Refining a minibinder against a Desulfosarcina CpXC domain protein

The target is a CpXC domain-containing protein from Desulfosarcina, or possibly one domain of it: MTMIETETIACPACKKKQSVDVYQTINAMENPELVQKLMAGEISVLNCTDCGHVATIHTPLLFNDHRMDLKIQFYPEHLLVENPEYVGNDYLEMLKRMEKFRHDYSLFMPDLNKPRNLLVVFSLDEMRNQIKFRTQLFEMANSETND

The starting design is a 90-residue minibinder: MSKYYQPLKPEDSKKIRDLLKELKKLVKKGIITAEEIMEKIRKRLGKIIKGHDLLNEFFSNFENFIKENPGEISAKEALEQIIYFLDFYF

Modelled complex:
Amino acid sequence: MTMIETETIACPACKKKQSVDVYQTINAMENPELVQKLMAGEISVLNCTDCGHVATIHTPLLFNDHRMDLKIQFYPEHLLVENPEYVGNDYLEMLKRMEKFRHDYSLFMPDLNKPRNLLVVFSLDEMRNQIKFRTQLFEMANSETND
Amino acid sequence: MSKYYQPLKPEDSKKIRDLLKELKKLVKKGIITAEEIMEKIRKRLGKIIKGHDLLNEFFSNFENFIKENPGEISAKEALEQIIYFLDFYF
Repeated sequence: MTMIETETIACPACKKKQSVDVYQTINAMENPELVQKLMAGEISVLNCTDCGHVATIHTPLLFNDHRMDLKIQFYPEHLLVENPEYVGNDYLEMLKRMEKFRHDYSLFMPDLNKPRNLLVVFSLDEMRNQIKFRTQLFEMANSETND
Repeated sequence: MSKYYQPLKPEDSKKIRDLLKELKKLVKKGIITAEEIMEKIRKRLGKIIKGHDLLNEFFSNFENFIKENPGEISAKEALEQIIYFLDFYF
């Protein structure tokens, strides 16, 4: 499901702190309007009330589309450069949770324990390109079955 | 479209997010157990969970796992598994 937290962030231009809504997860079927905002570059945006500066807040983001069985984890490139150990550890912890969940769930609900493909990207442009490409492939495949 | 996906009503999604935010604070303070997390979920989300087959199966099984294995899962681990389930299956 879509996950959002309010963060206190200093404006990069004027250093004034303000509250910004930051997404951790976007569910494309719950919130198709957020997919449009993501494609338009309007997700997790600081609009400074003091100086009018506009900046995108680059934090890890999971995109999930159940219709296409598409899951994309974004890690911002600056975190990969500045702290590659942090990104590697966060990804490894996510993989550990996936395996623990598969193990615990296979005891009770074996049909839910199927492997899921997770795509990893390091820019929001890569995320947008993957969404666009995978959507086009999905629509082409379903159009061919309606002949 | 996934034949197992059952969308949540916006009001139900909001109730779940609000409780998760409260639980995150309690876990960070170290003042809640995994058992107490499941009790809060049952009391506040029970109607929502009962209305969704996948939610009902997950939370019933997870609550039983916690009851049958006391002290084997921390509050932090329990909340992380719940968030993982919601992120990947809803």

The structures and binding effects described here, however plausible, are computed predictions and not measurements.

Target residues are labelled as such throughout; all others are the binder's. At the binder's C-terminal end, Leu86, Asp87 and Phe90 make backbone hydrogen bonds to target Met1, Asn27, Asn64 and His66. Helix 1 lies along the target's N-terminus, with Arg17 and Lys24 forming salt bridges to target Glu30 and Glu5. Helix 3 covers target Tyr105, Phe108, Met109 and Leu112. Each candidate is built from and compared with the best design so far, called the reference.

1. Methionine 1 to phenylalanine alters a loop residue resting against target Met29 and Arg67. This binder should bind about as avidly as the reference, which stays. Phe1 keeps both contacts and adds a backbone hydrogen bond with target Arg67, apparently worth little at a chain end.

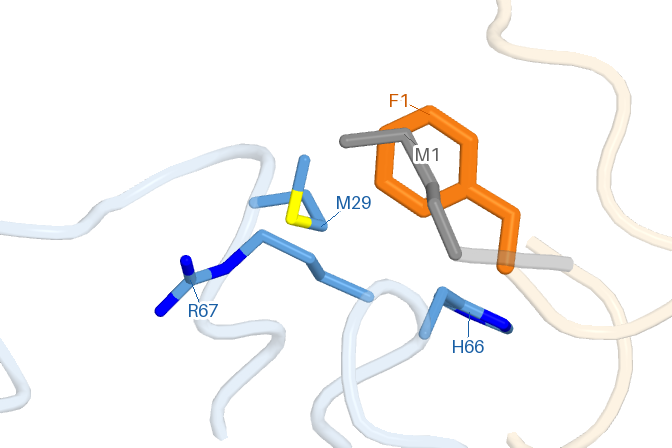
Methionine 1 (gray) to phenylalanine (orange), with target Met29, His66 and Arg67 in blue. These views use one predicted model apiece and draw its polar contacts as dashes; the text follows the consensus of the predictions, so the two can differ.

2. Tyrosine 84 to lysine replaces a helix 4 ring that grazes target Arg97 and Phe101. Predicted affinity is essentially unchanged, so tyrosine stays. Lys84 only brushes target Arg97, suggesting that neither side chain contributes much.

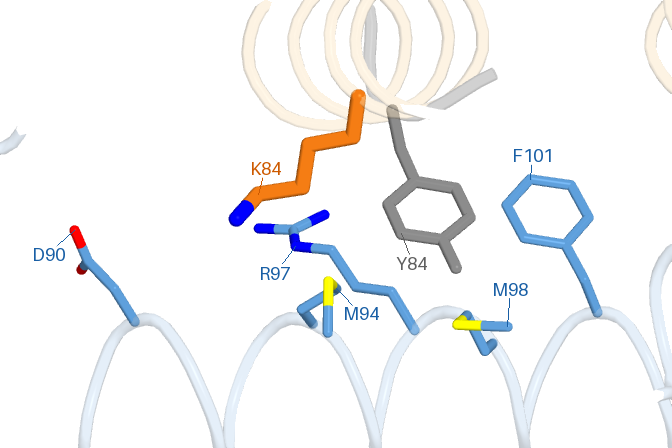
Tyrosine 84 to lysine, with target Met94, Arg97, Met98 and Phe101.

3. This candidate combines arginine 17 to valine, aspartate 87 to serine and phenylalanine 90 to tryptophan. Arg17 engages target Met1, Thr2 and Glu30; Asp87, target Thr25 and Asn64; and Phe90, target Met1, Asn27 and His66. Put simply, the binder is predicted to stick far less tightly, and is dropped. It cannot be placed reliably. Lost polar partners or tryptophan's bulk could be responsible.

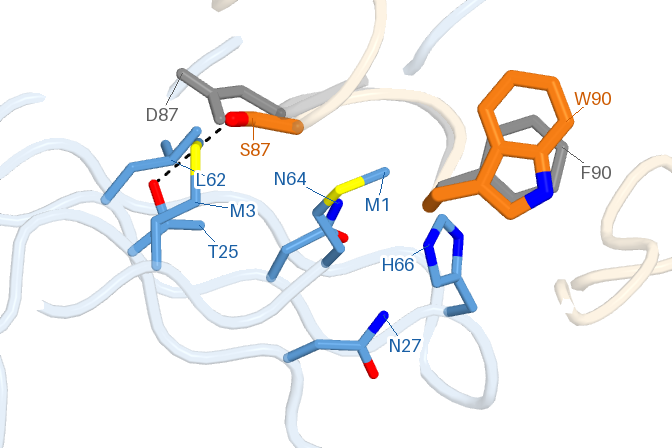
Aspartate 87 to serine and phenylalanine 90 to tryptophan, with target Met1, Thr25, Asn27, Asn64 and His66.

4. Tyrosine 5 to histidine, leucine 8 to aspartate and glutamate 57 to serine come together. Tyr5 lies against target Met29 and His66, Leu8 skims target Met1, and Glu57 meets target Met109. The modelled binding is far looser, and the reference stands. No dependable arrangement emerges, though reduced nonpolar surface may matter.

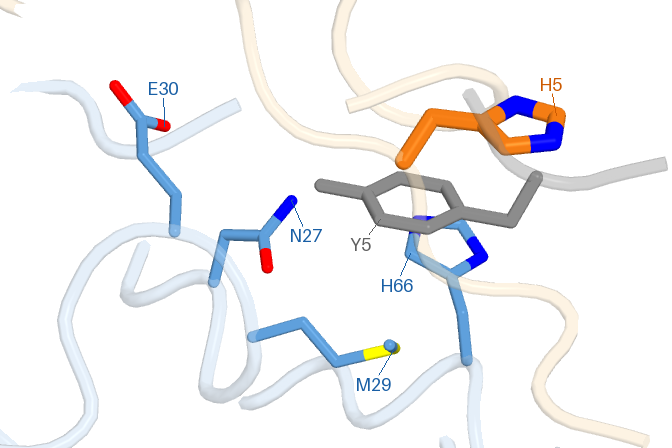
Tyrosine 5 to histidine, overlaid on the reference's pose, with target Met29 and His66.

5. Phenylalanine 58 to glutamine changes a helix 3 contact with target Tyr105. The computed hold stays about as it was, and the substitution is not kept. The binder shifts, bringing Gln58 against target Met109 and Leu112. New links from Lys24 and Lys28 to target Gln24 and Glu7 may offset lost hydrogen bonds to target Met1 and Thr25.

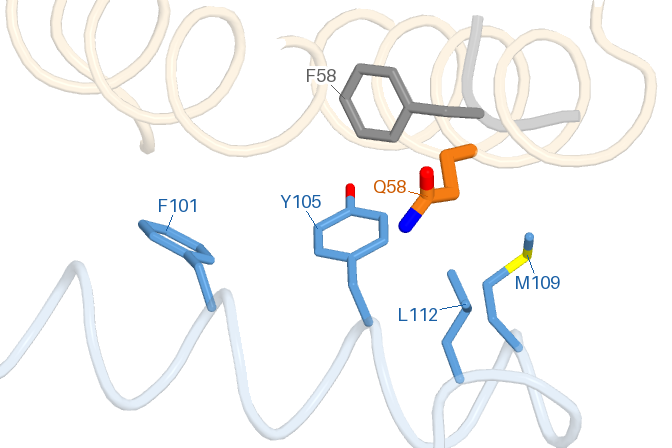
Phenylalanine 58 to glutamine, with target Tyr105, Met109 and Leu112.

6. Glutamate 57 to methionine, tyrosine 84 to leucine and leucine 86 to valine come together. Glu57 meets target Met109, Tyr84 grazes target Arg97 and Phe101, and Leu86 contacts target Met1 and Met3. For predicted binding the set is beneficial, and it becomes the reference. Met57 still meets target Met109, Leu84 settles against target Phe101, and Val86 retains target Met1. Arg17 and Lys21 gain contacts with target Met3 and Ile4. Methionine plausibly suits its oily surroundings better than glutamate, but no substitution can be credited alone.

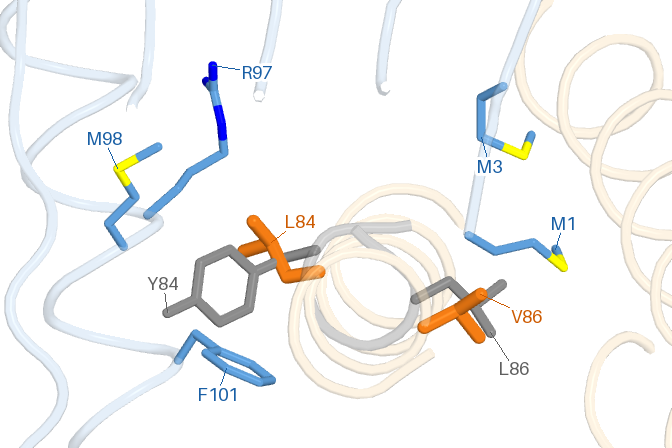
Leucine 86 to valine and tyrosine 84 to leucine, with target Met1, Met3, Arg97 and Phe101.

7. Leucine 84 to phenylalanine enlarges the side chain touching target Phe101. This binder should bind less avidly than the reference, so leucine stays. The ring rests on target Met98 instead, apparently a poor exchange in this sequence.

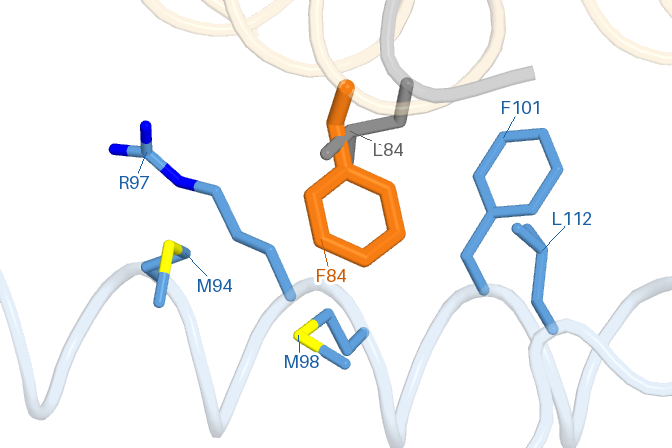
Leucine 84 to phenylalanine, with target Arg97, Met98 and Phe101.

8. Phenylalanine 90 to asparagine changes the terminal residue, whose backbone bonds to target Met1, Asn27 and His66. Predicted affinity turns out far lower, and the candidate is discarded. Its placement is uncertain, but a polar side chain may be less able to seat the terminus beside the target's methionine.

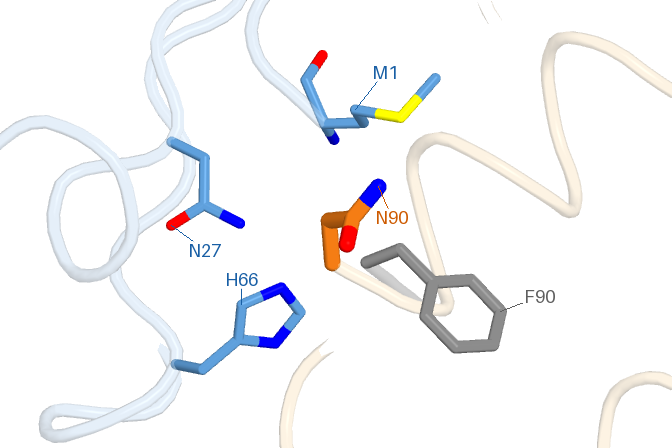
Phenylalanine 90 to asparagine, overlaid on the reference's pose, with target Met1, Asn27 and His66.

9. Next come tyrosine 4 to glutamate, glutamine 81 to isoleucine and aspartate 87 to lysine. Tyr4 contacts target Asp111 and Leu112, Gln81 skims the helix around target Phe101, and Asp87 bonds to target Thr25 and Asn64. The binder is expected to stick much as before, so the reference remains. Glu4 and Ile81 make only glancing contacts. Lys87 trades target Thr25 for target Met3 but keeps its backbone bond to target Asn64, which may explain the tolerance.

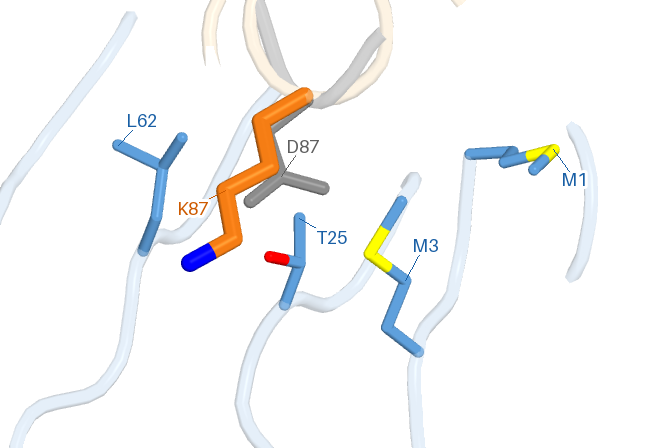
Aspartate 87 to lysine, with target Met3 and Thr25.

10. This candidate carries leucine 8 to histidine, leucine 20 to threonine and phenylalanine 90 to tyrosine. Both leucines lightly touch target Met1, while Phe90 bonds to target Met1, Asn27 and His66. Binding is predicted to be far looser, and the set is dropped. His8 grazes target Asn27 and Glu30, Thr20 has no lasting partner, and Tyr90 leans on target Met1 without bonding to target His66. Making these nonpolar positions more polar may be the cost.

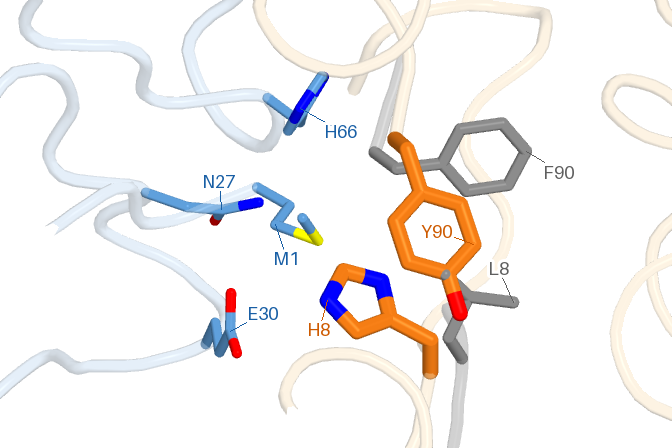
Phenylalanine 90 to tyrosine and leucine 8 to histidine, with target Met1, Asn27, Glu30 and His66.

11. Phenylalanine 90 to valine shrinks the same terminal residue, bonded to target Met1, Asn27 and His66. It leaves the computed hold tighter and enters the reference. Val90 nestles against target Met1 and keeps the backbone bonds except that to target His66. Tyr90 makes the same contacts, so these alone do not explain the gain; a compact nonpolar side chain may simply fit best.

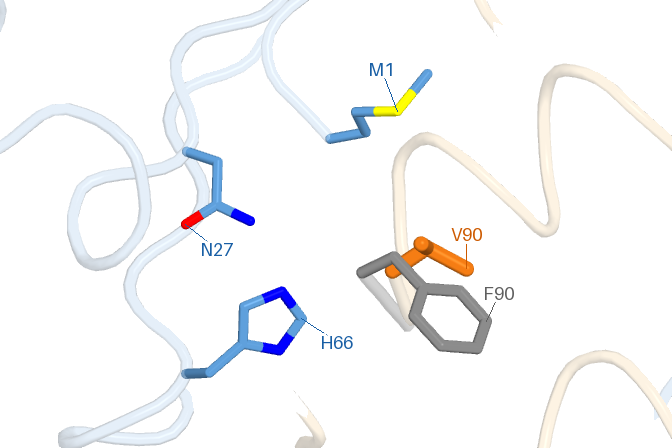
Phenylalanine 90 to valine, with target Met1, Asn27 and His66.

12. Phenylalanine 62 to leucine alters a helix 3 residue just reaching target Phe108. As far as predicted binding goes, it is neutral and is not kept. Leu62 meets that ring more fully and Phe58 gains target Met109, showing that extra contacts need not pay off.

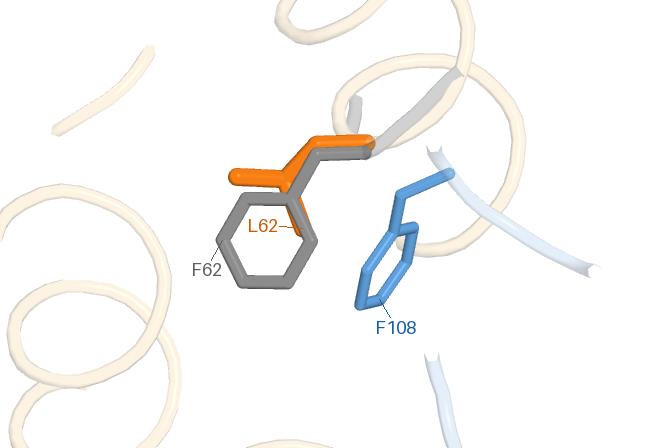
Phenylalanine 62 to leucine, with target Phe108.

13. Leucine 84 to isoleucine reshapes the side chain against target Phe101. The binder should bind about as avidly as the reference, which stays. Ile84 moves to target Met98, perhaps compensating as Phe85 and Tyr89 lose target Phe101.

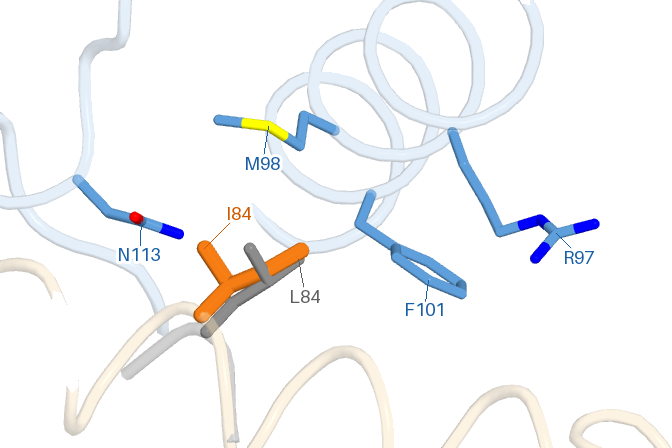
Leucine 84 to isoleucine, with target Arg97, Met98 and Phe101.

14. Phenylalanine 62 to valine shortens the residue skimming target Phe108. Computed affinity is about unchanged, and phenylalanine stays. Val62 makes no consistent contact, suggesting that this position is peripheral.

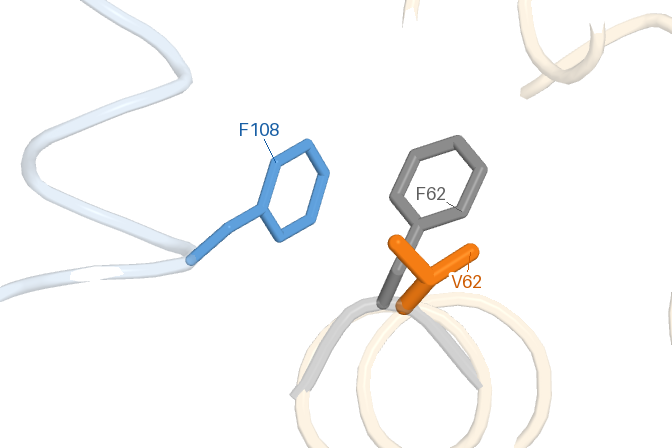
Phenylalanine 62 to valine, with target Phe108.

15. Arginine 17 to lysine changes a residue that touches target Met1, bonds to the backbone of target Thr2 and pairs with target Glu30. The binder is predicted to stick much as before, so arginine stays. Although Ser13 loses target Met1, Lys17 reproduces the arginine's interactions, probably because it too is long and positive.

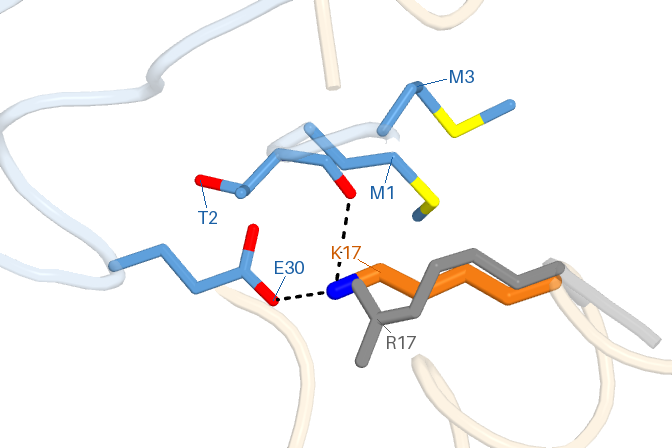
Arginine 17 to lysine, with target Met1, Thr2 and Glu30.

16. Arginine 17 to tryptophan puts a ring in place of that partner of target Met1, Thr2 and Glu30. Modelled binding is looser, and the reference stands. Trp17 spreads over target Met3, Ile4, Glu5 and Gln24 and bonds to the backbone of target Ile4. These gains seemingly cannot replace the salt bridge and other original contacts.

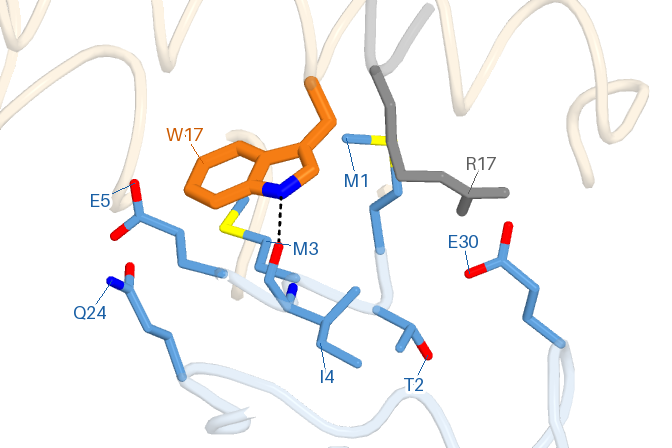
Arginine 17 to tryptophan, with target Met3, Ile4, Glu5, Gln24 and Glu30.

17. Serine 2 to phenylalanine, phenylalanine 62 to glutamine and phenylalanine 85 to methionine come together. Ser2 shares a backbone bond with target His66, Phe62 grazes target Phe108, and Phe85 lies against target Phe101 and Tyr105. The predicted hold is far looser, and the set is dropped. Phe2 disengages, Gln62 brushes target Tyr105, and Met85 contacts target Phe101 and Met109. Val90 also loses its backbone bond to target Met1, so disrupted anchoring at both chain ends may contribute.

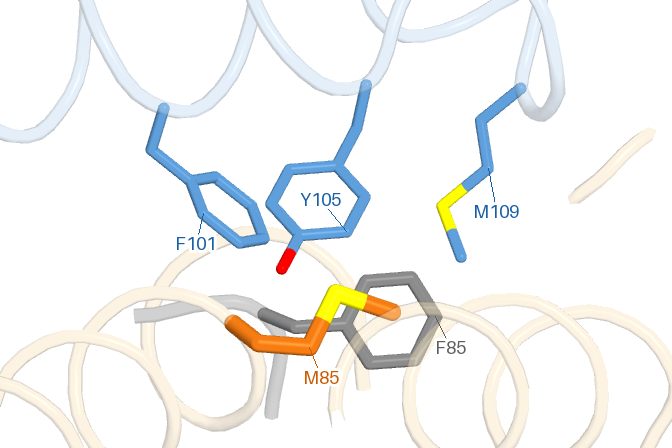
Phenylalanine 85 to methionine, with target Phe101, Tyr105 and Met109.

18. Leucine 84 to phenylalanine again replaces the contact with target Phe101, now with Val90 present. For predicted binding it is beneficial, and it joins the reference. Phe84 lies against both target Arg97 and Met98. Meanwhile Tyr4, Ser13 and Met57 gain target Met109, Glu30 and Tyr105, respectively, and Asn61 loses target Phe108. Only position 90 differs from candidate 7, so the smaller terminus may let the ring seat differently.

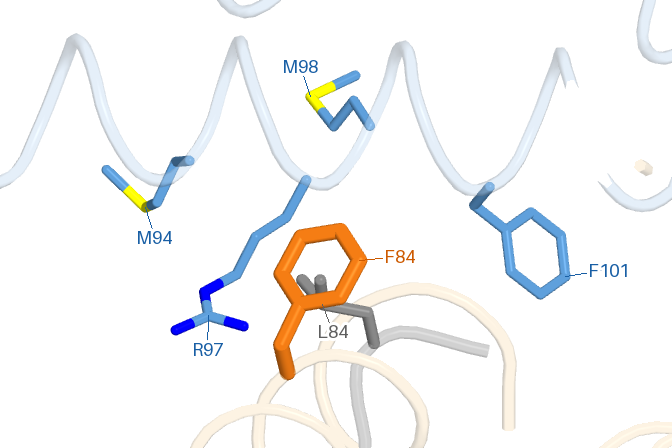
Leucine 84 to phenylalanine, with target Met94, Arg97, Met98 and Phe101.

19. This candidate combines lysine 24 to arginine, phenylalanine 58 to isoleucine and phenylalanine 84 to alanine. Lys24 pairs with target Glu5, Phe58 touches target Tyr105, and Phe84 covers target Arg97 and Met98. The binder should bind far less avidly, and the reference stays. Arg24 keeps the salt bridge and Ile58 contacts target Phe101 and Tyr105, but Ala84 loses its footing on the target. That loss is the likeliest cause, though it is not tested alone.

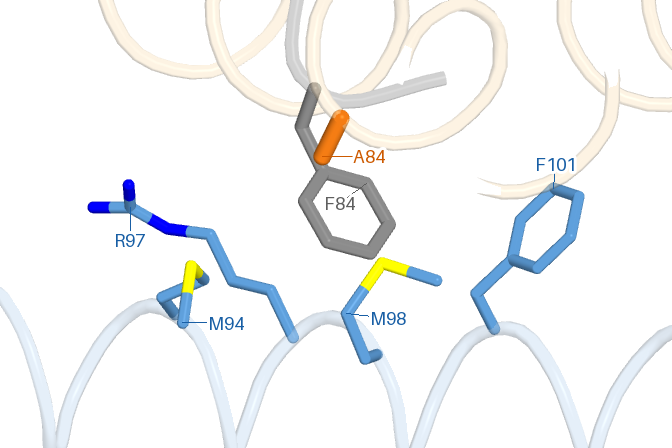
Phenylalanine 84 to alanine, with target Met94, Arg97, Met98 and Phe101.

The best design overall is candidate 18: MSKYYQPLKPEDSKKIRDLLKELKKLVKKGIITAEEIMEKIRKRLGKIIKGHDLLNMFFSNFENFIKENPGEISAKEALEQIIFFVDFYV

It carries glutamate 57 to methionine, tyrosine 84 to phenylalanine, leucine 86 to valine and phenylalanine 90 to valine. Its interface is modelled with confidence, and its predicted binding is far better than the starting design's.

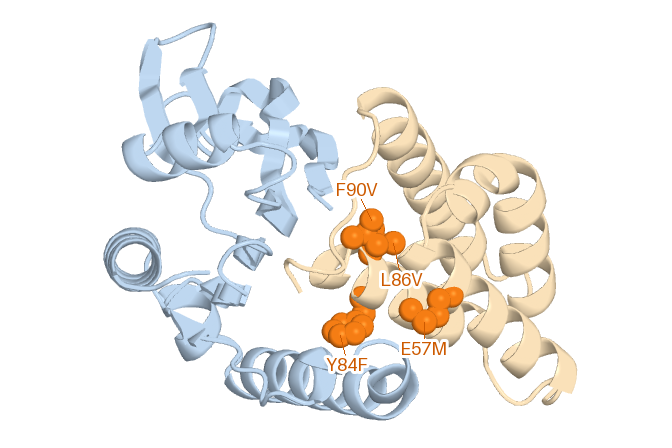
The final complex, with the target pale blue, the binder pale orange and side chains that differ from the start as orange spheres.

For this target, the predictions favor a binder whose C-terminal backbone, at positions 86 to 88 and 90, hydrogen-bonds to target Met1, Asn27 and Asn64. Position 90 does best with compact, nonpolar valine. They also favor hydrophobic cover: Phe84, Phe85, Phe88 and Tyr89 along the target helix from Met94 to Phe101, and Met57 over target Tyr105, Phe108 and Met109. Phenylalanine at 84 helps alongside Val90 but hurts alongside Phe90, so a rejected substitution can merit retesting. Position 17 suits a long, positive side chain reaching target Glu30, while position 62 tolerates smaller nonpolar residues.

The predictions argue against asparagine at 90 and tryptophan at 17. Less certainly, because these were tested only in combinations, they discourage larger rings at 90, alanine at 84, polar residues at 8, and disturbing Ser2, Tyr5 or Phe85.